# Fitting a nanobody to a bacterial methyltransferase domain

A largely helical surface that mixes nonpolar side chains with hydroxyls and charges poses a chemical problem: a binder must cover the former without stranding the latter away from water. Here the surface belongs to a bacterial methylated-DNA-[protein]-cysteine S-methyltransferase DNA binding domain-containing protein, and the binder is a nanobody.

Target sequence: MSWDPVFRLVQRIPRGRVLTYGALAKALRLPGGARSAGRAMAATPSGKGIPWHRVVGEHGKILIREPYASLQRRLLESEGITIIESRADLKRHLWKPSKKSPPKYRTPKKRIQR

Starting nanobody: QVQLVESGGGLVQAGGSLRLSCAASGSISSIKDRGWYRQAPGKERELVAAILELGDMTYYADSVKGRFTISRDNAKNTVYLQMNSLKPEDTAVYYCAALGPFGEIRYWGQGTQVTVSS

Predicted structure:
Amino acid sequence: MSWDPVFRLVQRIPRGRVLTYGALAKALRLPGGARSAGRAMAATPSGKGIPWHRVVGEHGKILIREPYASLQRRLLESEGITIIESRADLKRHLWKPSKKSPPKYRTPKKRIQR
Amino acid sequence: QVQLVESGGGLVQAGGSLRLSCAASGSISSIKDRGWYRQAPGKERELVAAILELGDMTYYADSVKGRFTISRDNAKNTVYLQMNSLKPEDTAVYYCAALGPFGEIRYWGQGTQVTVSS
């Protein structure tokens, strides 16, 4: 089983928004739920620009260990996401993937997001 | 094959300084993140400092903040740990590690002993 569908969905999370492991698993109907989403994120390939930092735990909690917990906080804060007591503000920043038709056609030359 | 080779350990008196080096060899091109870990006798290995490519970020454990500095020389594929104001409690085997996302250790070095005498 490939985790590529997980990484493709994570790449769609906009700057300044987050998704939870549970919501990621639900959107993809992963059989193992949030635990399977966690395993997929732990397998994130290096150097591919996957915005893994935009995936947080239940109630916005930063769940990963140092040094990446500090990196995740810094990256989320740089995107304008409020972090209080190691939790992202889901009321403001939760992303809800669209269930509707795919986005309109776009040229493949779009810039790498920052 | 890929290897991380630590050097620069030794015996030093309290208040002194040491500089550790970690040279990477082999095909490690896609893994740029490095950490220094240490293990004192009878204790678990603990993260001391890290240097992460994404975000151009350094990290330090509270116990070493202000005393230790991690840096890198990309031309030499080498990271350094400058350890100042050393204390006896800094005595440990120090390990360099190549880190994957989420803190997965992809490679460990063999370690270098640091002993700080009072």

All structures and binding outcomes are predictions from modeled interfaces, not measurements. Numbering runs sequentially along each chain, not by an antibody scheme. Each trial mutates the baseline, the best nanobody so far.

1. Phenylalanine goes in place of Met57, which lies in the binder's CDR2 loop against target Ser70, Leu71 and Arg74. This variant is predicted to bind better and becomes the baseline. The ring keeps the same neighbors, perhaps offering them a broader, more rigid surface.

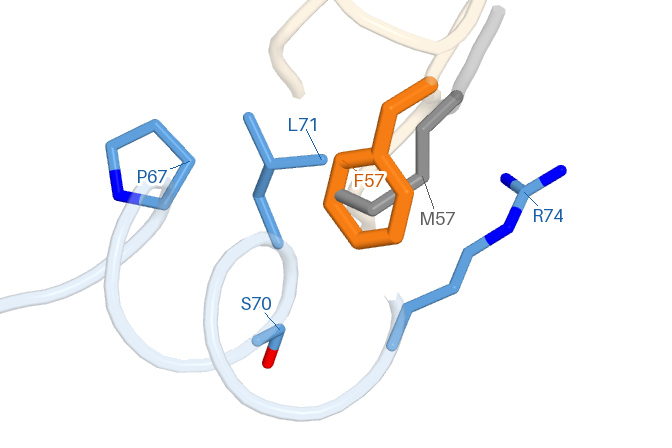
Phenylalanine (orange) in place of Met57 (gray), with target Pro67, Ser70, Leu71 and Arg74 (blue). In every panel, a dashed line is a polar contact in that particular model; the discussion ignores those that don't recur across predictions.

2. Tryptophan goes in place of Leu52, a CDR2 residue resting on target Pro67, Tyr68 and Leu71. With this mutation, predicted affinity falls sharply, and leucine stays. No reliable bound structure emerges, so crowding by the larger side chain is only a conjecture.

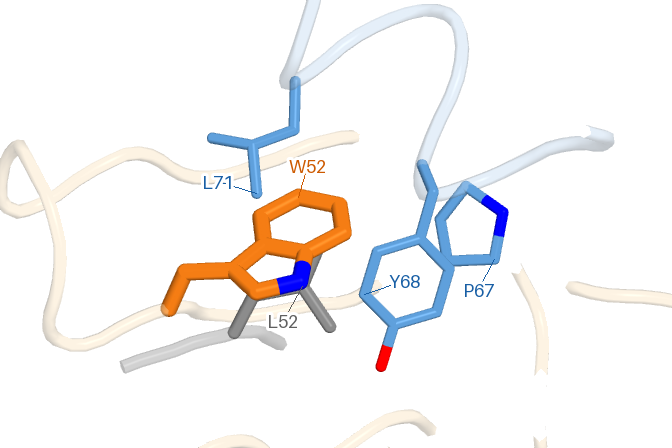
Tryptophan in place of Leu52, with target Pro67, Tyr68 and Leu71.

3. Leucine goes in place of Phe57, which covers target Ser70, Leu71 and Arg74. The mutation makes the nanobody bind worse in the model, so phenylalanine stays. Leucine reaches the same residues but probably covers them less fully.

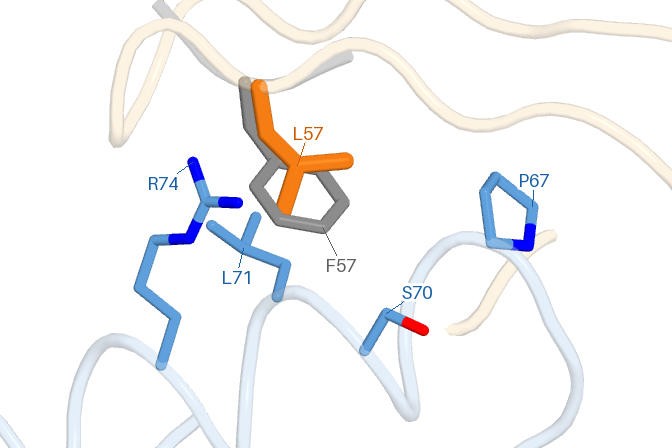
Leucine in place of Phe57, with target Ser70, Leu71 and Arg74.

4. Arginine goes in place of Tyr59, which lies in CDR2 against target Glu66 and Pro67. The computed verdict is a loss, and tyrosine remains. Arginine keeps that packing, adding a salt bridge to Glu66 and a hydrogen bond to target Ser70, while the CDR3 loop also gains contacts. These additions do not explain the result; the cost of drawing charges out of water may outweigh them.

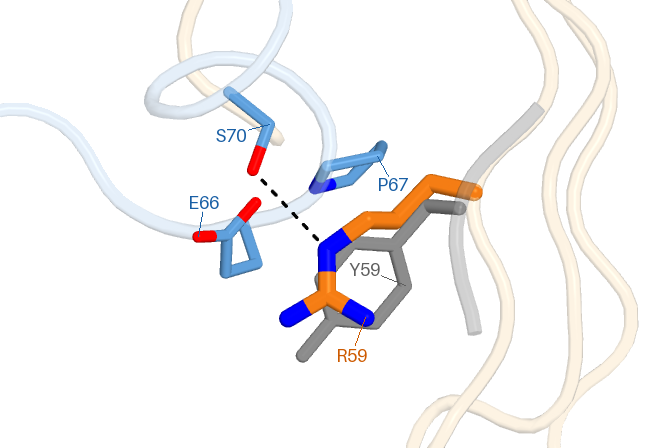
Arginine in place of Tyr59, with target Glu66, Pro67 and Ser70.

5. Phenylalanine goes in place of both Leu52, which meets target Pro67, Tyr68 and Leu71, and Tyr59, which meets target Glu66 and Pro67. The pair is predicted to hurt binding greatly and is dropped. Both rings retain those partners, but despite gains elsewhere, binder Leu54 loses target Trp52 and Leu71, and binder Leu99 loses Pro67. Bulk at binder position 52 may displace these neighbors, although neither mutation is tested alone.

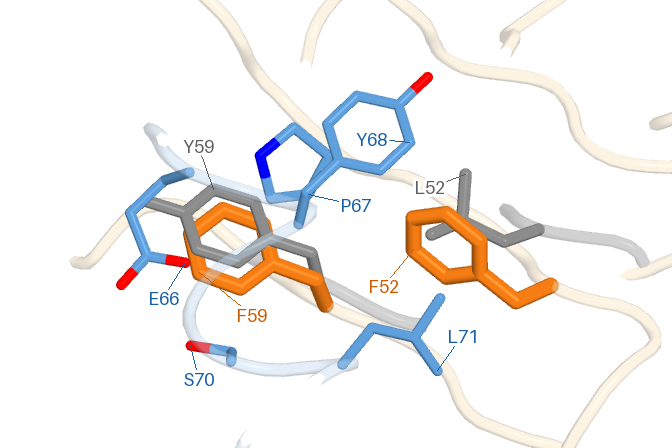
Phenylalanines in place of Leu52 and Tyr59, with target Glu66, Pro67, Tyr68 and Leu71.

6. Threonine goes in place of Asp33, a CDR1 residue hydrogen-bonded to target Tyr68. Once it is introduced, the modeled interaction weakens, so aspartate stays. Threonine also bonds to Tyr68, but binder Leu52 loses target Pro67 and Tyr68, and binder Leu54 loses target Trp52. Aspartate may hold the tyrosine in a position that suits the surrounding packing.

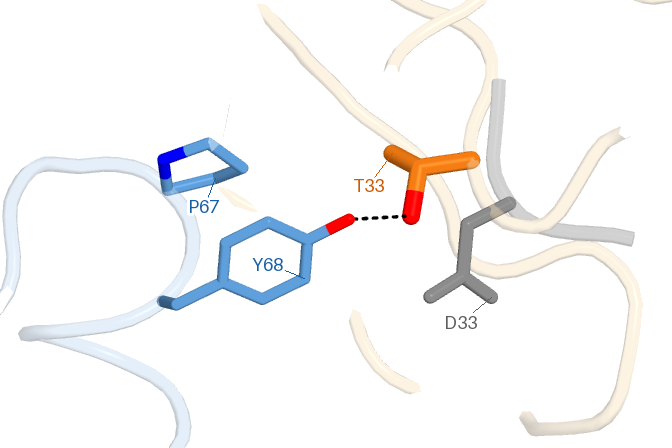
Threonine in place of Asp33, with target Pro67 and Tyr68.

7. Methionine goes in place of Phe102, which extends from CDR3 to target Met41, Ala42, Trp52 and Ile64. This variant is expected to bind about as well, and the baseline stands. Methionine loses only Ala42, suggesting that a flexible nonpolar chain can substitute for the ring.

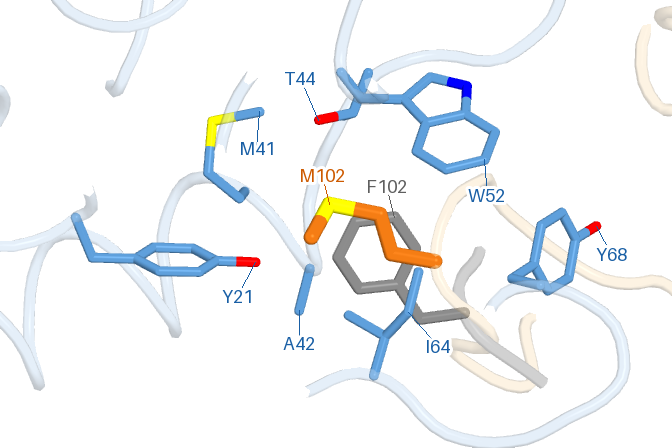
Methionine in place of Phe102, with target Met41, Ala42, Trp52 and Ile64.

8. Tyrosine goes in place of Leu52, the binder residue nestled against target Pro67, Tyr68 and Leu71. With this change, computed affinity drops steeply, and leucine is kept. Tyrosine retains those partners and hydrogen-bonds to the Pro67 backbone, but binder Leu54 and Leu99 lose the same contacts as in trial 5. An aromatic ring here probably props the surfaces apart.

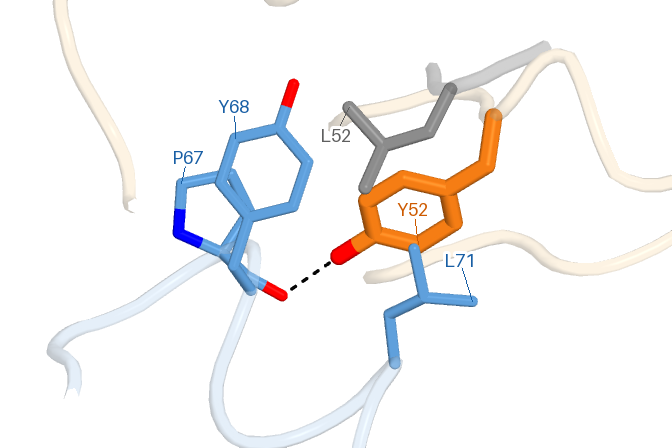
Tyrosine in place of Leu52, with target Pro67, Tyr68 and Leu71.

9. Tyrosine goes in place of Leu54, a CDR2 residue touching target Trp52, Leu71 and Leu75. The mutation makes little difference to predicted binding and is not adopted. Tyrosine gives up Trp52 but still meets both leucines, which may be the more important partners.

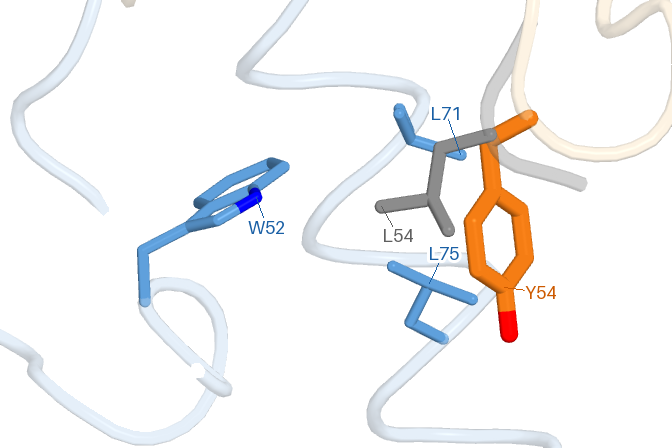
Tyrosine in place of Leu54, with target Trp52, Leu71 and Leu75.

10. Valine goes in place of Phe102, whose ring contacts target Met41, Ala42, Trp52 and Ile64. The modeled verdict is neutral, and phenylalanine remains. Valine reaches only Trp52 and Ile64, so nonpolar contact with these appears sufficient.

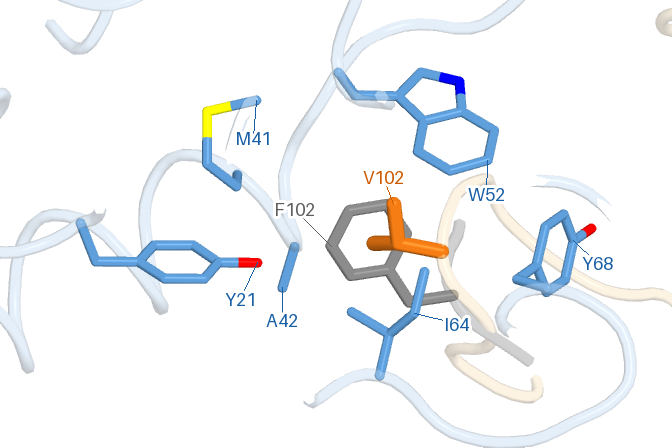
Valine in place of Phe102, with target Met41, Ala42, Trp52 and Ile64.

11. Leucine goes in place of Gly55, which has no lasting target contact from CDR2, and arginine in place of Gly103, which grazes target Tyr68 from CDR3. Together they are predicted to help binding, and both enter the baseline. The leucine brushes target Leu71, Arg74 and Leu75, and the arginine just reaches target Ala42. Binder Pro101 gains Tyr68, while binder Leu54 loses target Trp52. Replacing glycines may stiffen the loops, but neither mutation can be credited separately.

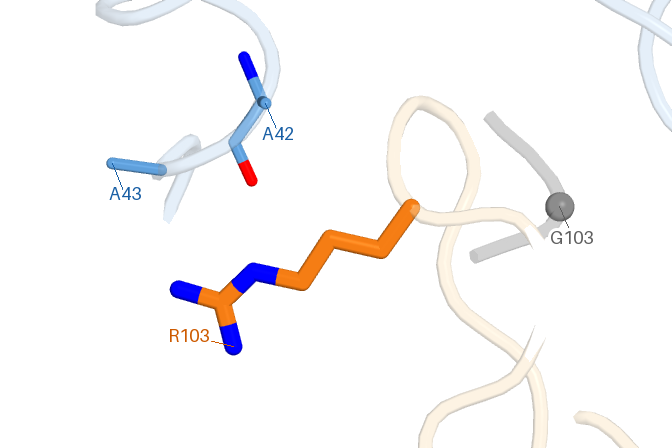
Arginine in place of Gly103, with target Ala42 and Ala43 and the earlier binder superimposed on the new pose.

12. Tryptophan goes in place of Leu52 in the updated baseline, where leucine still touches target Pro67, Tyr68 and Leu71. Once it is introduced, the predicted interaction weakens greatly, and the mutation is discarded. Tryptophan meets the same residues, and binder Leu55 and Arg103 gain packing. However, binder Asp33 loses its hold on Tyr68 and binder Leu54 leaves Leu71, again suggesting too much bulk.

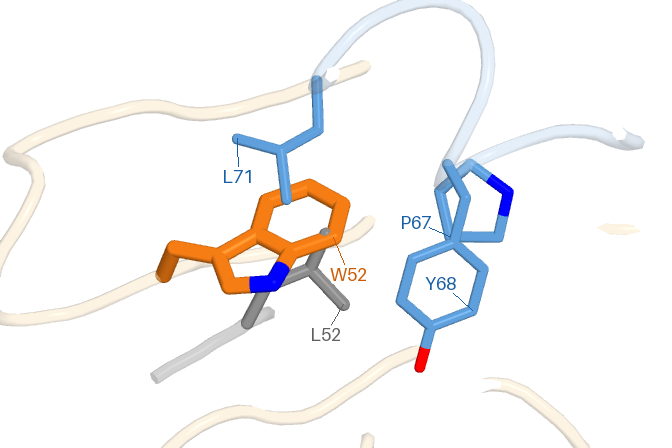
Tryptophan in place of Leu52, with target Pro67, Tyr68 and Leu71.

13. In CDR3, aspartate goes in place of Gly100, now only lightly touching target Tyr68, and alanine in place of Glu104, which forms a salt bridge with target Arg65. This variant is predicted to bind about the same and is set aside. Aspartate skims target Ala42 and Tyr68, while alanine makes no persistent contact. Either the salt bridge contributes little or the mutations offset each other.

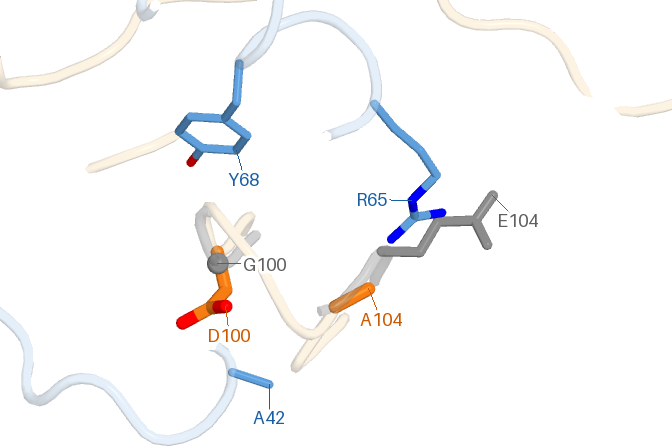
Aspartate in place of Gly100 and alanine in place of Glu104, with target Ala42, Arg65 and Tyr68.

14. Arginine goes in place of Gly100, which makes only glancing contact with target Tyr68. With this mutation, predicted affinity climbs, and arginine joins the baseline. Binder Arg100 and Leu99 now both hydrogen-bond to Tyr68 through their backbones. Glycine made such a bond in the starting design, so arginine may act indirectly, by steadying a favorable loop shape.

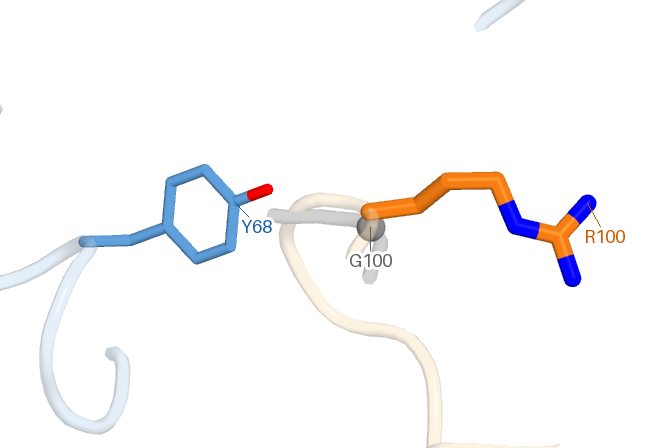
Arginine in place of Gly100, with target Tyr68.

15. Phenylalanine goes in place of Leu99, which rests on target Pro67 and Tyr68 and bonds to the latter, and histidine in place of Phe102, which contacts target Met41, Ala42, Trp52 and Ile64. The pair makes modeled binding worse and is rejected. Phe99 keeps the packing, but neither it nor binder Arg100 bonds to Tyr68, and histidine loses Met41 and Ile64. A shifted loop, histidine's polarity or both could be responsible.

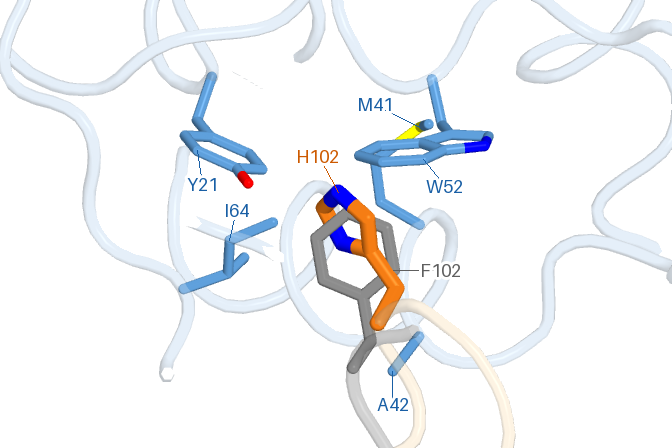
Histidine in place of Phe102, with target Met41, Ala42, Trp52 and Ile64.

16. Methionine goes in place of Ala50, a CDR2 residue against target Pro67, and tyrosine in place of Phe102, beside target Met41, Ala42, Trp52 and Ile64. The computed verdict is a large loss, and the baseline stands. Both keep their partners, and tyrosine adds hydrogen bonds to target Tyr21 and the Trp52 backbone. Yet binder Leu99 leaves Pro67, and the CDR3 backbone bonds to target Tyr68 disappear. Methionine may crowd Pro67, or tyrosine may pull the loop aside.

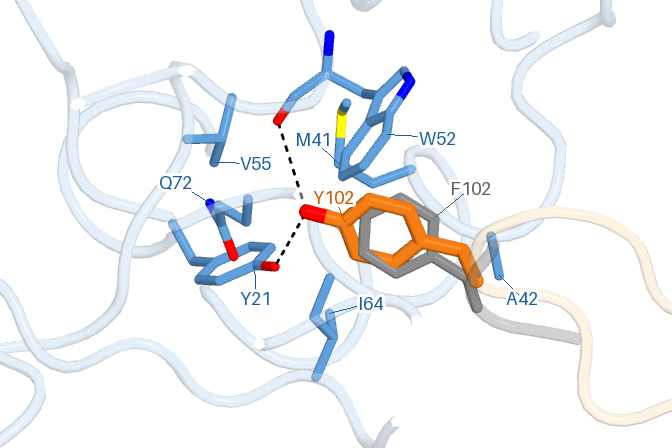
Tyrosine in place of Phe102, with target Tyr21, Met41, Ala42, Trp52 and Ile64.

The best design comes from trial 14 and carries Leu55, Phe57, Arg100 and Arg103. It is predicted to bind far better than the starting nanobody, with a confidently modeled interface.

Final nanobody: QVQLVESGGGLVQAGGSLRLSCAASGSISSIKDRGWYRQAPGKERELVAAILELLDFTYYADSVKGRFTISRDNAKNTVYLQMNSLKPEDTAVYYCAALRPFREIRYWGQGTQVTVSS

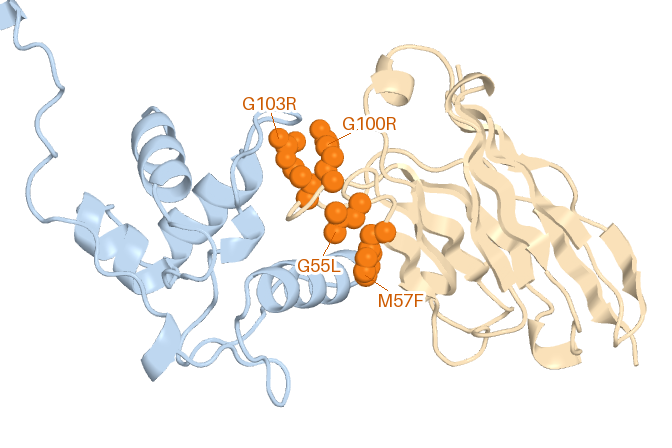
The final complex, with the target pale blue, the binder pale orange and side chains that differ from the start as orange spheres.

The predictions favor a close fit around target Pro67, Tyr68 and Leu71. On the binder, this means aspartate at 33 to hydrogen-bond with Tyr68, leucine at 52, phenylalanine at 57, and tyrosine over arginine at 59. They also favor a CDR3 backbone that bonds to Tyr68, as it does with Arg100, and the pairing of Leu55 with Arg103. Binder Ala50 and Leu99 seem worth retaining, although each is changed only alongside another mutation.

Other binder positions are more forgiving: 54 accepts leucine or tyrosine, and 102 accepts nonpolar side chains of several sizes. The models chiefly disfavor aromatic bulk at binder position 52, and new polar contacts that come at the expense of the fit around target Pro67 and Tyr68.